# Substitutions in a minibinder against an actinomycete pyridoxamine 5'-phosphate oxidase domain protein

The target was a pyridoxamine 5'-phosphate oxidase N-terminal domain-containing protein from Actinomycetes, possibly a single domain of it.

Target sequence: MAGLPQSSTYVSLTTFRRTGEAVPTPVWAAPDGDRLVVWTRADSGKVKRLRHTARVTVAPCDVRGRTTDEPVEATAVLLEPHEWRQARAALARRYGWQWRVSYASSKLWQRVTRPGIQRHAMIRVRPA

The binder was a three-helix minibinder of 91 residues.

Starting design: NHEELERLLLLYVLPEALFGAIIVIILIIRRAGGNPSEEERRSILRMAPEFFLPEAQFYYNNARDAVDAVQHGESQDDDVEPAREILRRAQ

Structure prediction before any mutation:
Amino acid sequence: MAGLPQSSTYVSLTTFRRTGEAVPTPVWAAPDGDRLVVWTRADSGKVKRLRHTARVTVAPCDVRGRTTDEPVEATAVLLEPHEWRQARAALARRYGWQWRVSYASSKLWQRVTRPGIQRHAMIRVRPA
Amino acid sequence: NHEELERLLLLYVLPEALFGAIIVIILIIRRAGGNPSEEERRSILRMAPEFFLPEAQFYYNNARDAVDAVQHGESQDDDVEPAREILRRAQ
């Protein structure tokens, strides 16, 4: 069973359009057991693509999304709000203060500029 | 219009990214009691590009993906208004 990348700083998470076209996006992805947790914006295309298919691929990448590794097949689901506590803990363990500040500052920014609108989403990626 | 789209995406994400970087700087200064040492000042200068550039790139990638979803009819009308406005101005 091919495992998900556990140690890379960034992961290229590929989601698929209804047409089958692959759309890779670089993300922060924190290990949580044999799974990955991904923090993203609620309005991103990857969130919309996951609403019609759970199929994804993942590969380690640099911050710009460049990768040399073969993608690993996986499935991904959007997390419900009650699952976010565990997801945030995983992100904080992997990325430390950089994630904590980015998350908090983004939430505050969005609250000031768009009060009452949730602008984040959490994704769980499981091995295929 | 591709060049204009890139410019508008950067302008959209920069304020949020700068806000985060400013918060880091404020927290460092507050930890130092309002008077950071010379070592702490040099540390801030080294940390700014290492913190700011990845954060800005991360926000940019997410905003670009939101615009991509609008371009390909994958969006909901009411949850992508900033992306629609960016795309509208780029055209």
């Amino acid at each position: 069973m091919a495992g998900l990348p556990q140690s890379s700083t960034y992961v290229s998470l590929t989601t698929f359009r209804r047409t089958g076209e692959a759309v890779p996006t670089p993300v922060w992805a924190a290990p949580d057991g044999d799974r990955l947790v991904v923090w993203t914006r609620a309005d991103s295309g990857k969130v919309k693509r996951l609403r019609h298919t759970a199929r994804v691929t993942v590969a380690p990448c640099d911050v710009r999304g460049r990768t040399t590794d073969e993608p690993v097949e996986a499935t991904a689901v959007l997390l419900e709000p009650h699952e976010w506590r565990q997801a945030r803990a995983a992100l904080a363990r992997r990325y430390g203060w950089q994630w904590r500040v980015s998350y908090a500052s983004s939430k505050l920014w969005q609250r000031v500029t768009r009060p009452g609108i949730q602008r984040h989403a959490m994704i769980r990626v499981r091995p295929a | 219009n591709h060049e204009e789209l890139e410019r508008l995406l950067l302008l959209y994400v920069l304020p949020e990214a700068l806000f985060g970087a400013i918060i880091v700087i404020i927290l460092i200064i507050r930890r130092a009691g309002g008077n950071p040492s010379e070592e702490e000042r040099r540390s801030i200068l080294r940390m700014a590009p290492e913190f700011f550039l990845p954060e800005a790139q991360f926000y940019y990638n997410n905003a670009r993906d939101a615009v991509d979803a609008v371009q390909h009819g994958e969006s909901q009308d009411d949850d992508v208004e900033p992306a629609r406005e960016i795309l509208r101005r780029a055209q």

The site ran from a largely basic patch on the target (Arg17, Lys46, Lys48, Arg49), past Trp39, Thr40, Arg41 and Asp43, to a helix bearing Val101, Leu108 and Trp109. The binder's first helix lay against that target helix, its second spanned the site, and the following loop met the basic patch. All structures and outcomes here were computed, and none has been verified by experiment.

## Step 1: Position 83

Binder alanine 83, in the third helix, was changed to tyrosine. The alanine had no lasting contact with the target. With tyrosine installed, the design was predicted to be a far superior binder, and it became the current lead.

Tyr83 lay against target Asp43 and hydrogen-bonded to it, while binder Pro82 left target Arg114. The long ring probably crossed a gap that a methyl group could not, delivering a hydroxyl to the acidic residue.

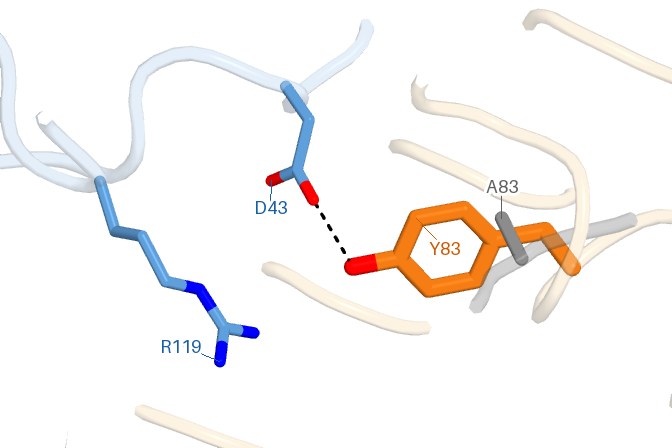
Alanine 83 to tyrosine near target Asp43 and Arg119, with the old side chain gray, the new one orange and target residues blue. Dashes in these pictures mark polar contacts in a single prediction; the text goes by what most predictions agree on, which may be fewer bonds.

## Step 2: Position 65

Aspartate 65, in the binder's second helix, became methionine. It had formed salt bridges with target Lys46 and Arg49, hydrogen-bonded to the backbone of Gly45 and Lys46, and rested against Thr25 and Gly45. The target was expected to find this variant a far looser partner, and the current lead stood.

Met65 kept only the Thr25 contact, and binder Phe58 and Asn62 both lost touch with target Thr40. Backbone amides flanked by positive charges suit a carboxylate, and methionine probably left those groups unsatisfied.

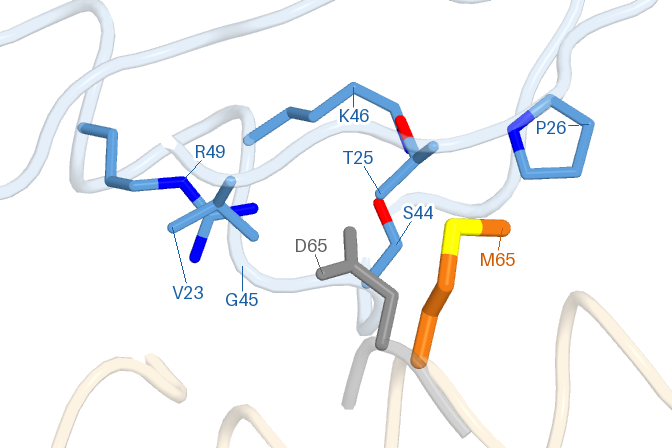
Aspartate 65 to methionine, with target Thr25, Gly45, Lys46 and Arg49.

## Step 3: Position 2

Histidine 2, which had no stable target contact in the binder's first helix, became glutamate. This was predicted to make essentially no difference to binding and was not kept. Glu2 also found no partner, so its charge was probably too remote to matter.

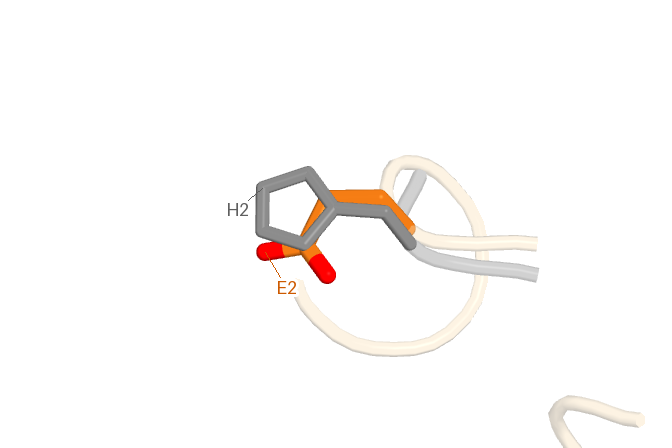
Histidine 2 to glutamate, with no target residue near enough to draw.

## Step 4: Positions 50, 58, 59 and 62

Four substitutions entered the second helix: glutamate 50 to asparagine, phenylalanine 58 to methionine, tyrosine 59 to tryptophan and asparagine 62 to serine. Glu50 had grazed target Gln98, and Phe58 had covered target Trp39, Thr40 and Arg41. Tyr59 and Asn62 had touched target Arg41, with Asn62 also hydrogen-bonding to Thr40 and Lys46. The variant was predicted to keep roughly the affinity of the current lead and was not adopted.

Asn50 made no regular contact, Met58 moved to target Tyr10, Pro26, Val27, Trp28 and Val63, and Trp59 met target Trp39 and Ser106. Ser62 retained only the Arg41 contact. New packing may have offset the lost hydrogen bonds.

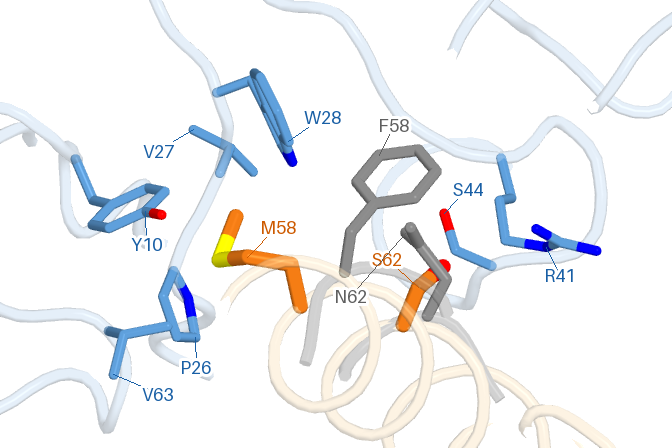
Phenylalanine 58 to methionine and asparagine 62 to serine, with target Tyr10, Pro26, Trp28, Arg41 and Val63.

## Step 5: Positions 15 and 61

This step combined proline 15 to tyrosine with asparagine 61 to lysine. Pro15, in the first helix, had rested on target Trp109, and Asn61, in the second, on target Pro26. With both installed, the design was predicted to be a far inferior binder and was dropped.

Tyr15 only brushed Trp109, while Lys61 stayed on Pro26. Binder Glu16 also left Trp109, and binder Phe58 left target Trp39 and Thr40. Compact proline may have fitted the indole better, although lysine could equally have been responsible.

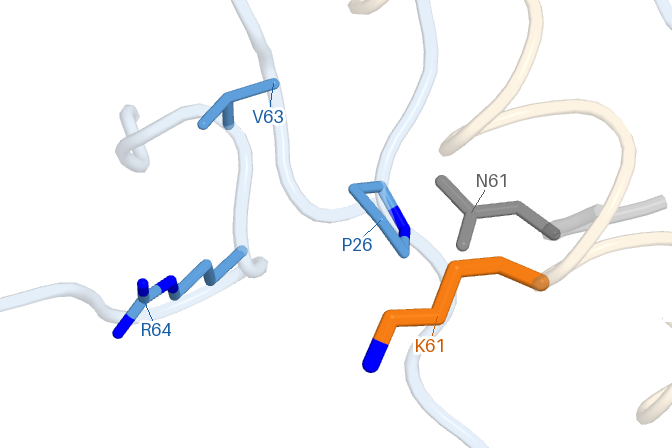
Asparagine 61 to lysine, with target Pro26, Val63 and Arg64.

## Step 6: Positions 28 and 59

Isoleucine 28 to glycine, in the first helix, accompanied tyrosine 59 to leucine. Ile28 had no persistent target contact, and Tyr59 had leaned on target Arg41. The target was expected to find this variant a tighter partner, and it became the current lead.

Leu59 still touched Arg41, and Gly28 remained outside the interface. Binder Glu55 gained a hydrogen bond to target Ser102, binder Asp77 gained a salt bridge with target Arg51, and binder Asn61 loosened from target Pro26. The smaller side chains may have let the binder settle differently, but neither was tested alone.

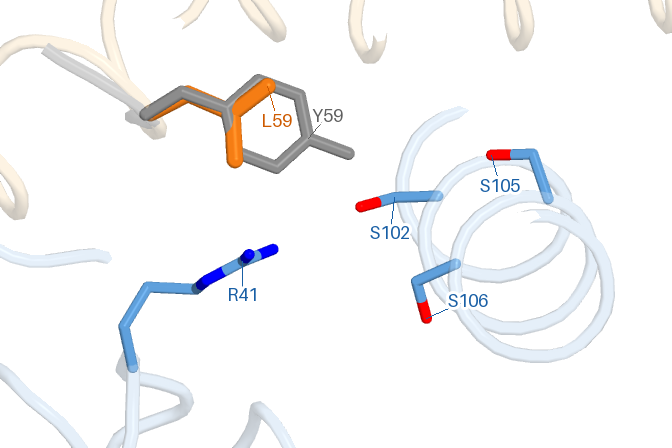
Tyrosine 59 to leucine, with target Arg41, Ser102, Ser105 and Ser106.

## Step 7: Position 16

Glutamate 16, in the binder's first helix, became tyrosine. It had formed a salt bridge with target Arg41 and lain against Trp109. The substitution was predicted to impair binding severely and was discarded.

Tyr16 contacted target Ser105 and Trp109, and the whole binder shifted, pulling its Met47 off target Trp97 and its Phe58 off target Trp39. The charge pair had probably helped hold the binder in register, which aromatic packing could not replace.

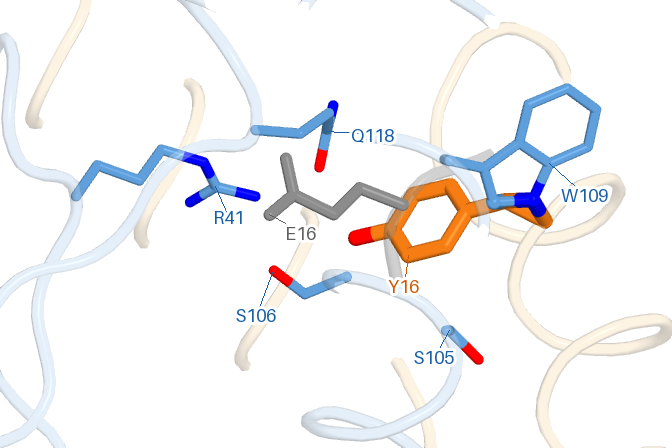
Glutamate 16 to tyrosine near target Arg41, Ser105 and Trp109, with the old binder laid onto the new pose.

## Step 8: Positions 16, 51, 61 and 68

The substitutions were glutamate 16 to asparagine, phenylalanine 51 to tyrosine, asparagine 61 to leucine and aspartate 68 to glutamine. Glu16 had paired with target Arg41, and Asp68 with target Arg17 and Arg49. Phe51 had covered target Trp97, Val101 and Ser102, while Asn61 had skimmed target Pro26 and Val63. The variant was predicted to lose much of its affinity and was set aside.

Asn16 kept only target Trp109, Tyr51 met target Trp97 and Gln98, Leu61 settled on Pro26, and Gln68 scarcely reached Arg17. Neutralizing acids that faced arginines was a likely cause, though the individual costs were not separable.

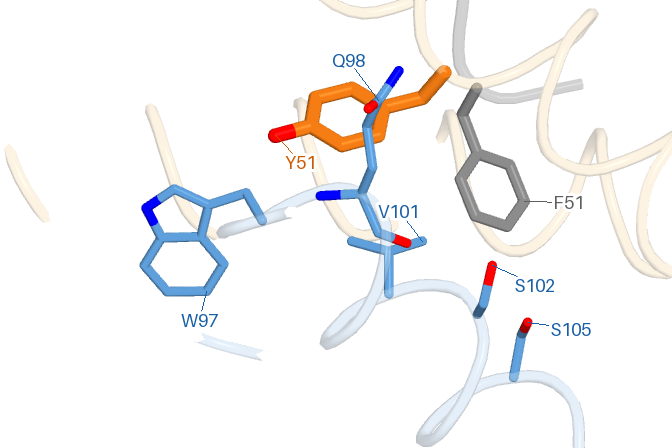
Phenylalanine 51 to tyrosine, with target Trp97, Gln98, Val101 and Ser102.

## Step 9: Position 2

Histidine 2 to glutamate was repeated in the current lead, where the histidine still had no regular target contact. With glutamate installed, the design was modelled as a roughly equivalent binder, and histidine stayed. Glu2 again lay outside the interface, which probably explained the result.

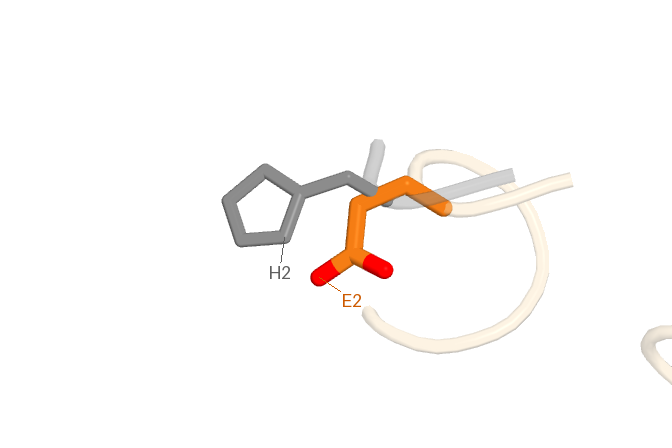
Histidine 2 to glutamate, too far from the target for any of its residues to appear.

## Step 10: Positions 54 and 74

Proline 54 to aspartate, in the second helix, was paired with glutamate 74 to glutamine, in the loop. Pro54 had grazed target Trp28, and Glu74 had formed salt bridges with target Arg17 and Arg49. The target was expected to find this variant a much looser partner, and it was not kept.

Asp54 hydrogen-bonded to target Gln98, but Gln74 disengaged, and binder Asp77 lost target Arg51. Removing the charge may have loosened the loop from the basic patch, although losing the rigid proline could also have contributed.

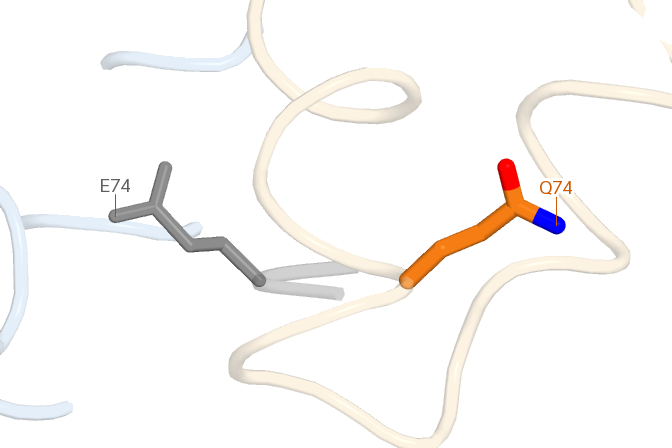
Glutamate 74 to glutamine, with the old binder laid onto the new pose and no target residue close enough to draw.

## Step 11: Positions 62 and 83

This step made asparagine 62 to threonine and tyrosine 83 to phenylalanine. Asn62 had hydrogen-bonded to target Thr40, Lys46 and the Arg41 backbone, and Tyr83 to target Asp43. With these installed, the design was predicted to be a far poorer binder, and the current lead stood.

The variant could not be placed reliably, so its contacts offered no explanation. Phenylalanine lacks the hydroxyl, and branched threonine is shorter than asparagine and less suited to helices. Because serine 62 had been tolerated within step 4, losing the amide might not have been the whole cause.

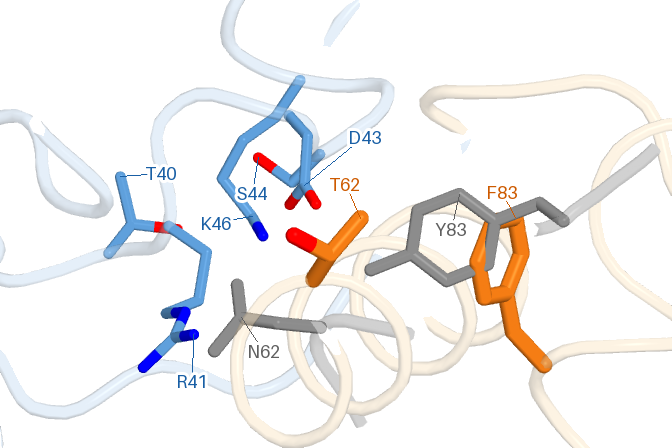
Asparagine 62 to threonine and tyrosine 83 to phenylalanine, laid onto the earlier pose near target Thr40, Arg41, Asp43 and Lys46.

## Step 12: Positions 20, 59, 68 and 69

The variant carried glycine 20 to arginine, leucine 59 to tyrosine, aspartate 68 to glutamate and alanine 69 to serine. Gly20 had brushed target Val101 and Ser105, and Ala69 target Gly45 and Arg49. Leu59 had touched target Arg41, while Asp68 had paired with target Arg17 and Arg49. The set was predicted to impair binding greatly and was dropped.

Arg20 hydrogen-bonded to target Ser105 and the Ser102 backbone, but Tyr59, Glu68 and Ser69 made only glancing contacts. Glu68 lost the salt bridges despite keeping the charge. A bulky arginine in glycine's place may have pushed the surfaces apart, or glutamate may have been too long.

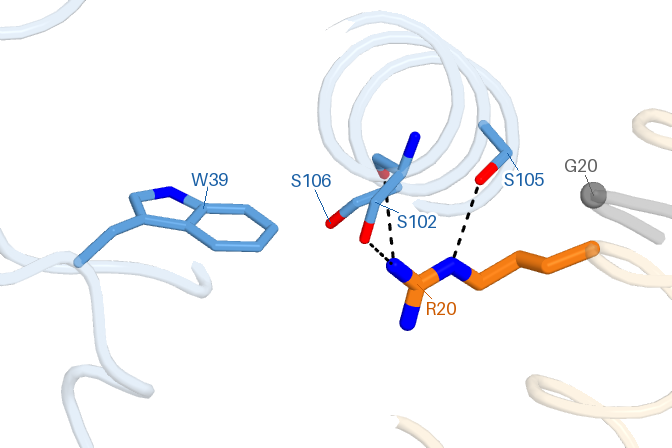
Glycine 20 to arginine, with target Trp39, Ser102, Ser105 and Ser106.

## Step 13: Positions 55, 58, 72 and 74

The variant carried glutamate 55 to phenylalanine, phenylalanine 58 to tyrosine, histidine 72 to asparagine and glutamate 74 to aspartate. Glu55 had hydrogen-bonded to target Ser102, and Phe58 had covered target Trp39, Thr40 and Arg41. His72 had touched target Arg17, while Glu74 had paired with target Arg17 and Arg49. The variant was predicted to gain affinity and became the current lead.

Tyr58 kept the old packing, reached target Trp28, and hydrogen-bonded to target His120 and the Thr40 backbone. Phe55 lay on Ser102, Asn72 stayed on Arg17, and Asp74 preserved the salt bridges. The added hydroxyl plausibly helped by satisfying polar groups beside the ring, but no variant isolated it.

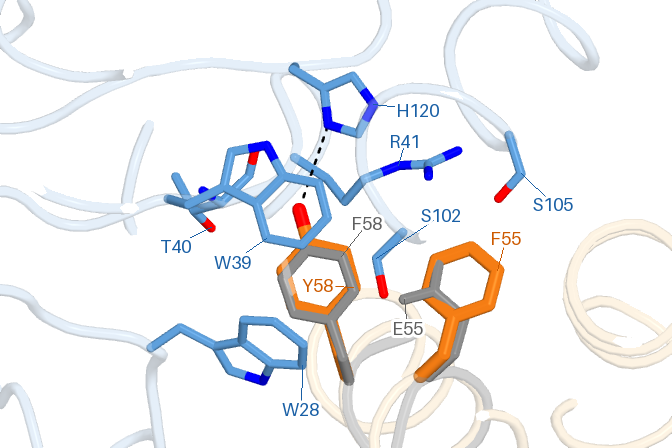
Phenylalanine 58 to tyrosine and glutamate 55 to phenylalanine, with target Trp28, Trp39, Thr40, Ser102 and His120.

## Step 14: Positions 47 and 55

Methionine 47 to tyrosine joined phenylalanine 55 to tyrosine in the second helix. Met47 had rested on target Trp97, and Phe55 on target Ser102. With both installed, the design was predicted to be an inferior binder and was not adopted.

Tyr47 hardly met Trp97. Tyr55 added a hydrogen bond to the backbone of target Ser106, but binder Tyr58 lost its bond to target His120. The new bond apparently did not repay the disturbance around it.

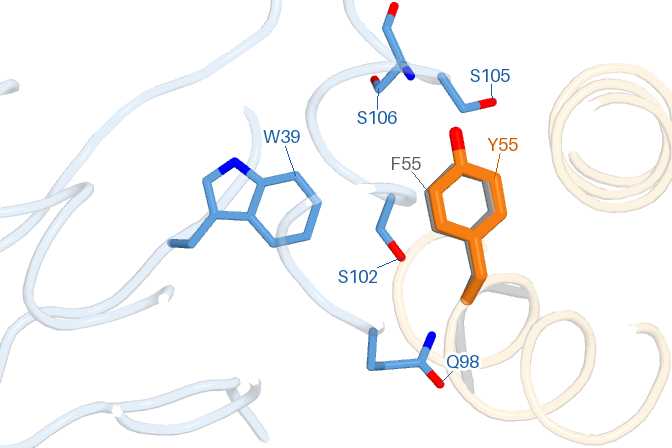
Phenylalanine 55 to tyrosine, with target Trp39, Ser102 and Ser106.

## Step 15: Positions 16 and 79

Glutamate 16 to aspartate was combined with aspartate 79 to arginine. Glu16 had engaged target Arg41, Ser106 and Trp109, while Asp79, in the loop, had touched target Asp43 and paired with Lys48. The target was expected to find this variant a far looser partner, and it was discarded.

No trustworthy arrangement emerged. The shorter acid may have fallen short of Arg41, and the new arginine may have repelled Lys48.

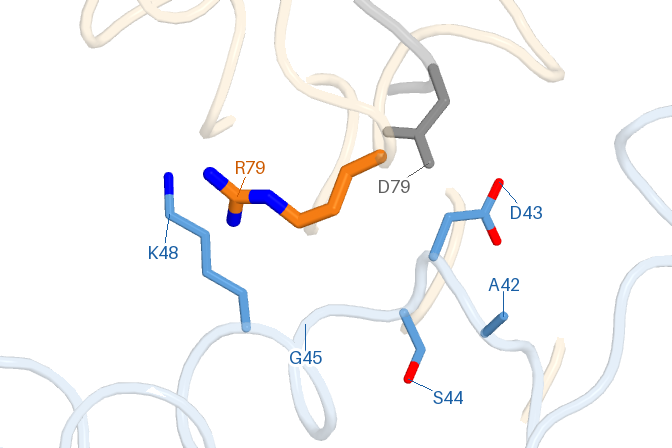
Aspartate 79 to arginine, with target Asp43, Ser44 and Lys48.

## Step 16: Positions 16, 51, 58 and 79

The substitutions were glutamate 16 to arginine, phenylalanine 51 to tryptophan, tyrosine 58 to histidine and aspartate 79 to alanine. The acids had paired with target Arg41 and Lys48, respectively. Phe51 had contacted target Gln98, Val101 and Ser102, and Tyr58 had nestled among target Trp28, Trp39 and His120. The variant was predicted to lose affinity heavily, and the current lead stood.

Its placement was too uncertain for contacts to be read. Setting a positive charge opposite Arg41 while removing the partner of Lys48 was probably costly, and the altered rings may have added to the loss.

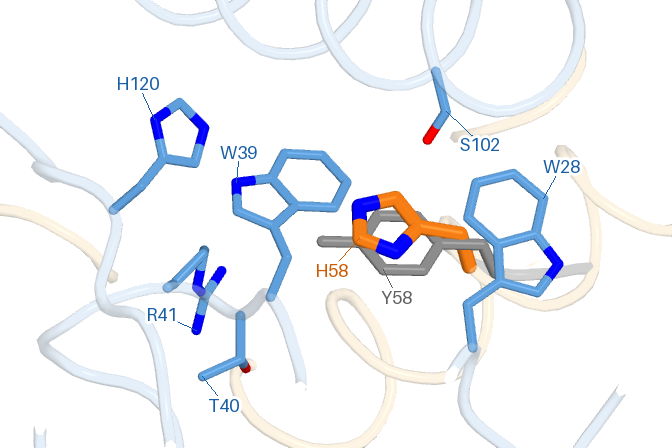
Tyrosine 58 to histidine, with target Trp28, Trp39, Thr40 and His120.

## The best design and what the predictions favored

The best design came from step 13 and was predicted to bind far better than the start. It carried Tyr83 from step 1, Gly28 and Leu59 from step 6, and Phe55, Tyr58, Asn72 and Asp74 from step 13.

Final design: NHEELERLLLLYVLPEALFGAIIVIILGIRRAGGNPSEEERRSILRMAPEFFLPFAQYLYNNARDAVDAVQNGDSQDDDVEPYREILRRAQ

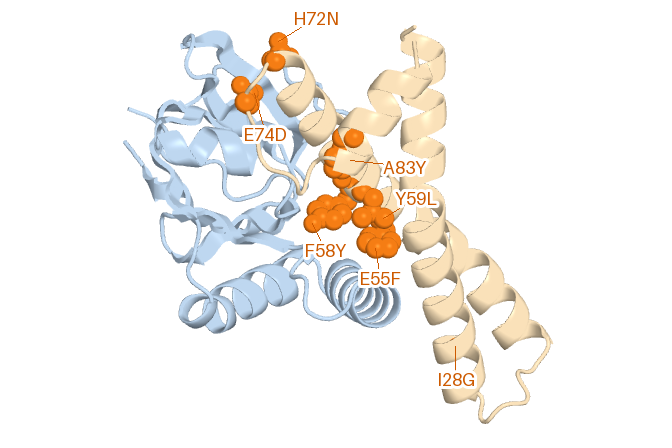
The final complex, with the target pale blue, the binder pale orange and side chains that differ from the start as orange spheres.

The predictions favored acids facing the target's basic residues. The clearest cases, each tested alone, were binder Glu16 opposite target Arg41 and binder Asp65 opposite target Lys46 and Arg49. Binder Asp68, Asp74, Asp77 and Asp79 extended that pairing across the basic patch, and either acid formed the bridges from position 74.

They also favored tyrosines that both packed and hydrogen-bonded: binder Tyr83 at target Asp43 and, less certainly, binder Tyr58 at target Trp39 and His120. Binder Asn62 supplied polar contacts nearby, while nonpolar Pro15, Phe19, Met47, Phe51 and Phe55 of the binder covered the target from Trp97 to Trp109.

The predictions argued against neutralizing or reversing the acids in those salt bridges. On the weaker evidence of combined substitutions, they also disfavored changing acid length at binder positions 16 and 68, or placing bulkier side chains at 15, 20 and 47.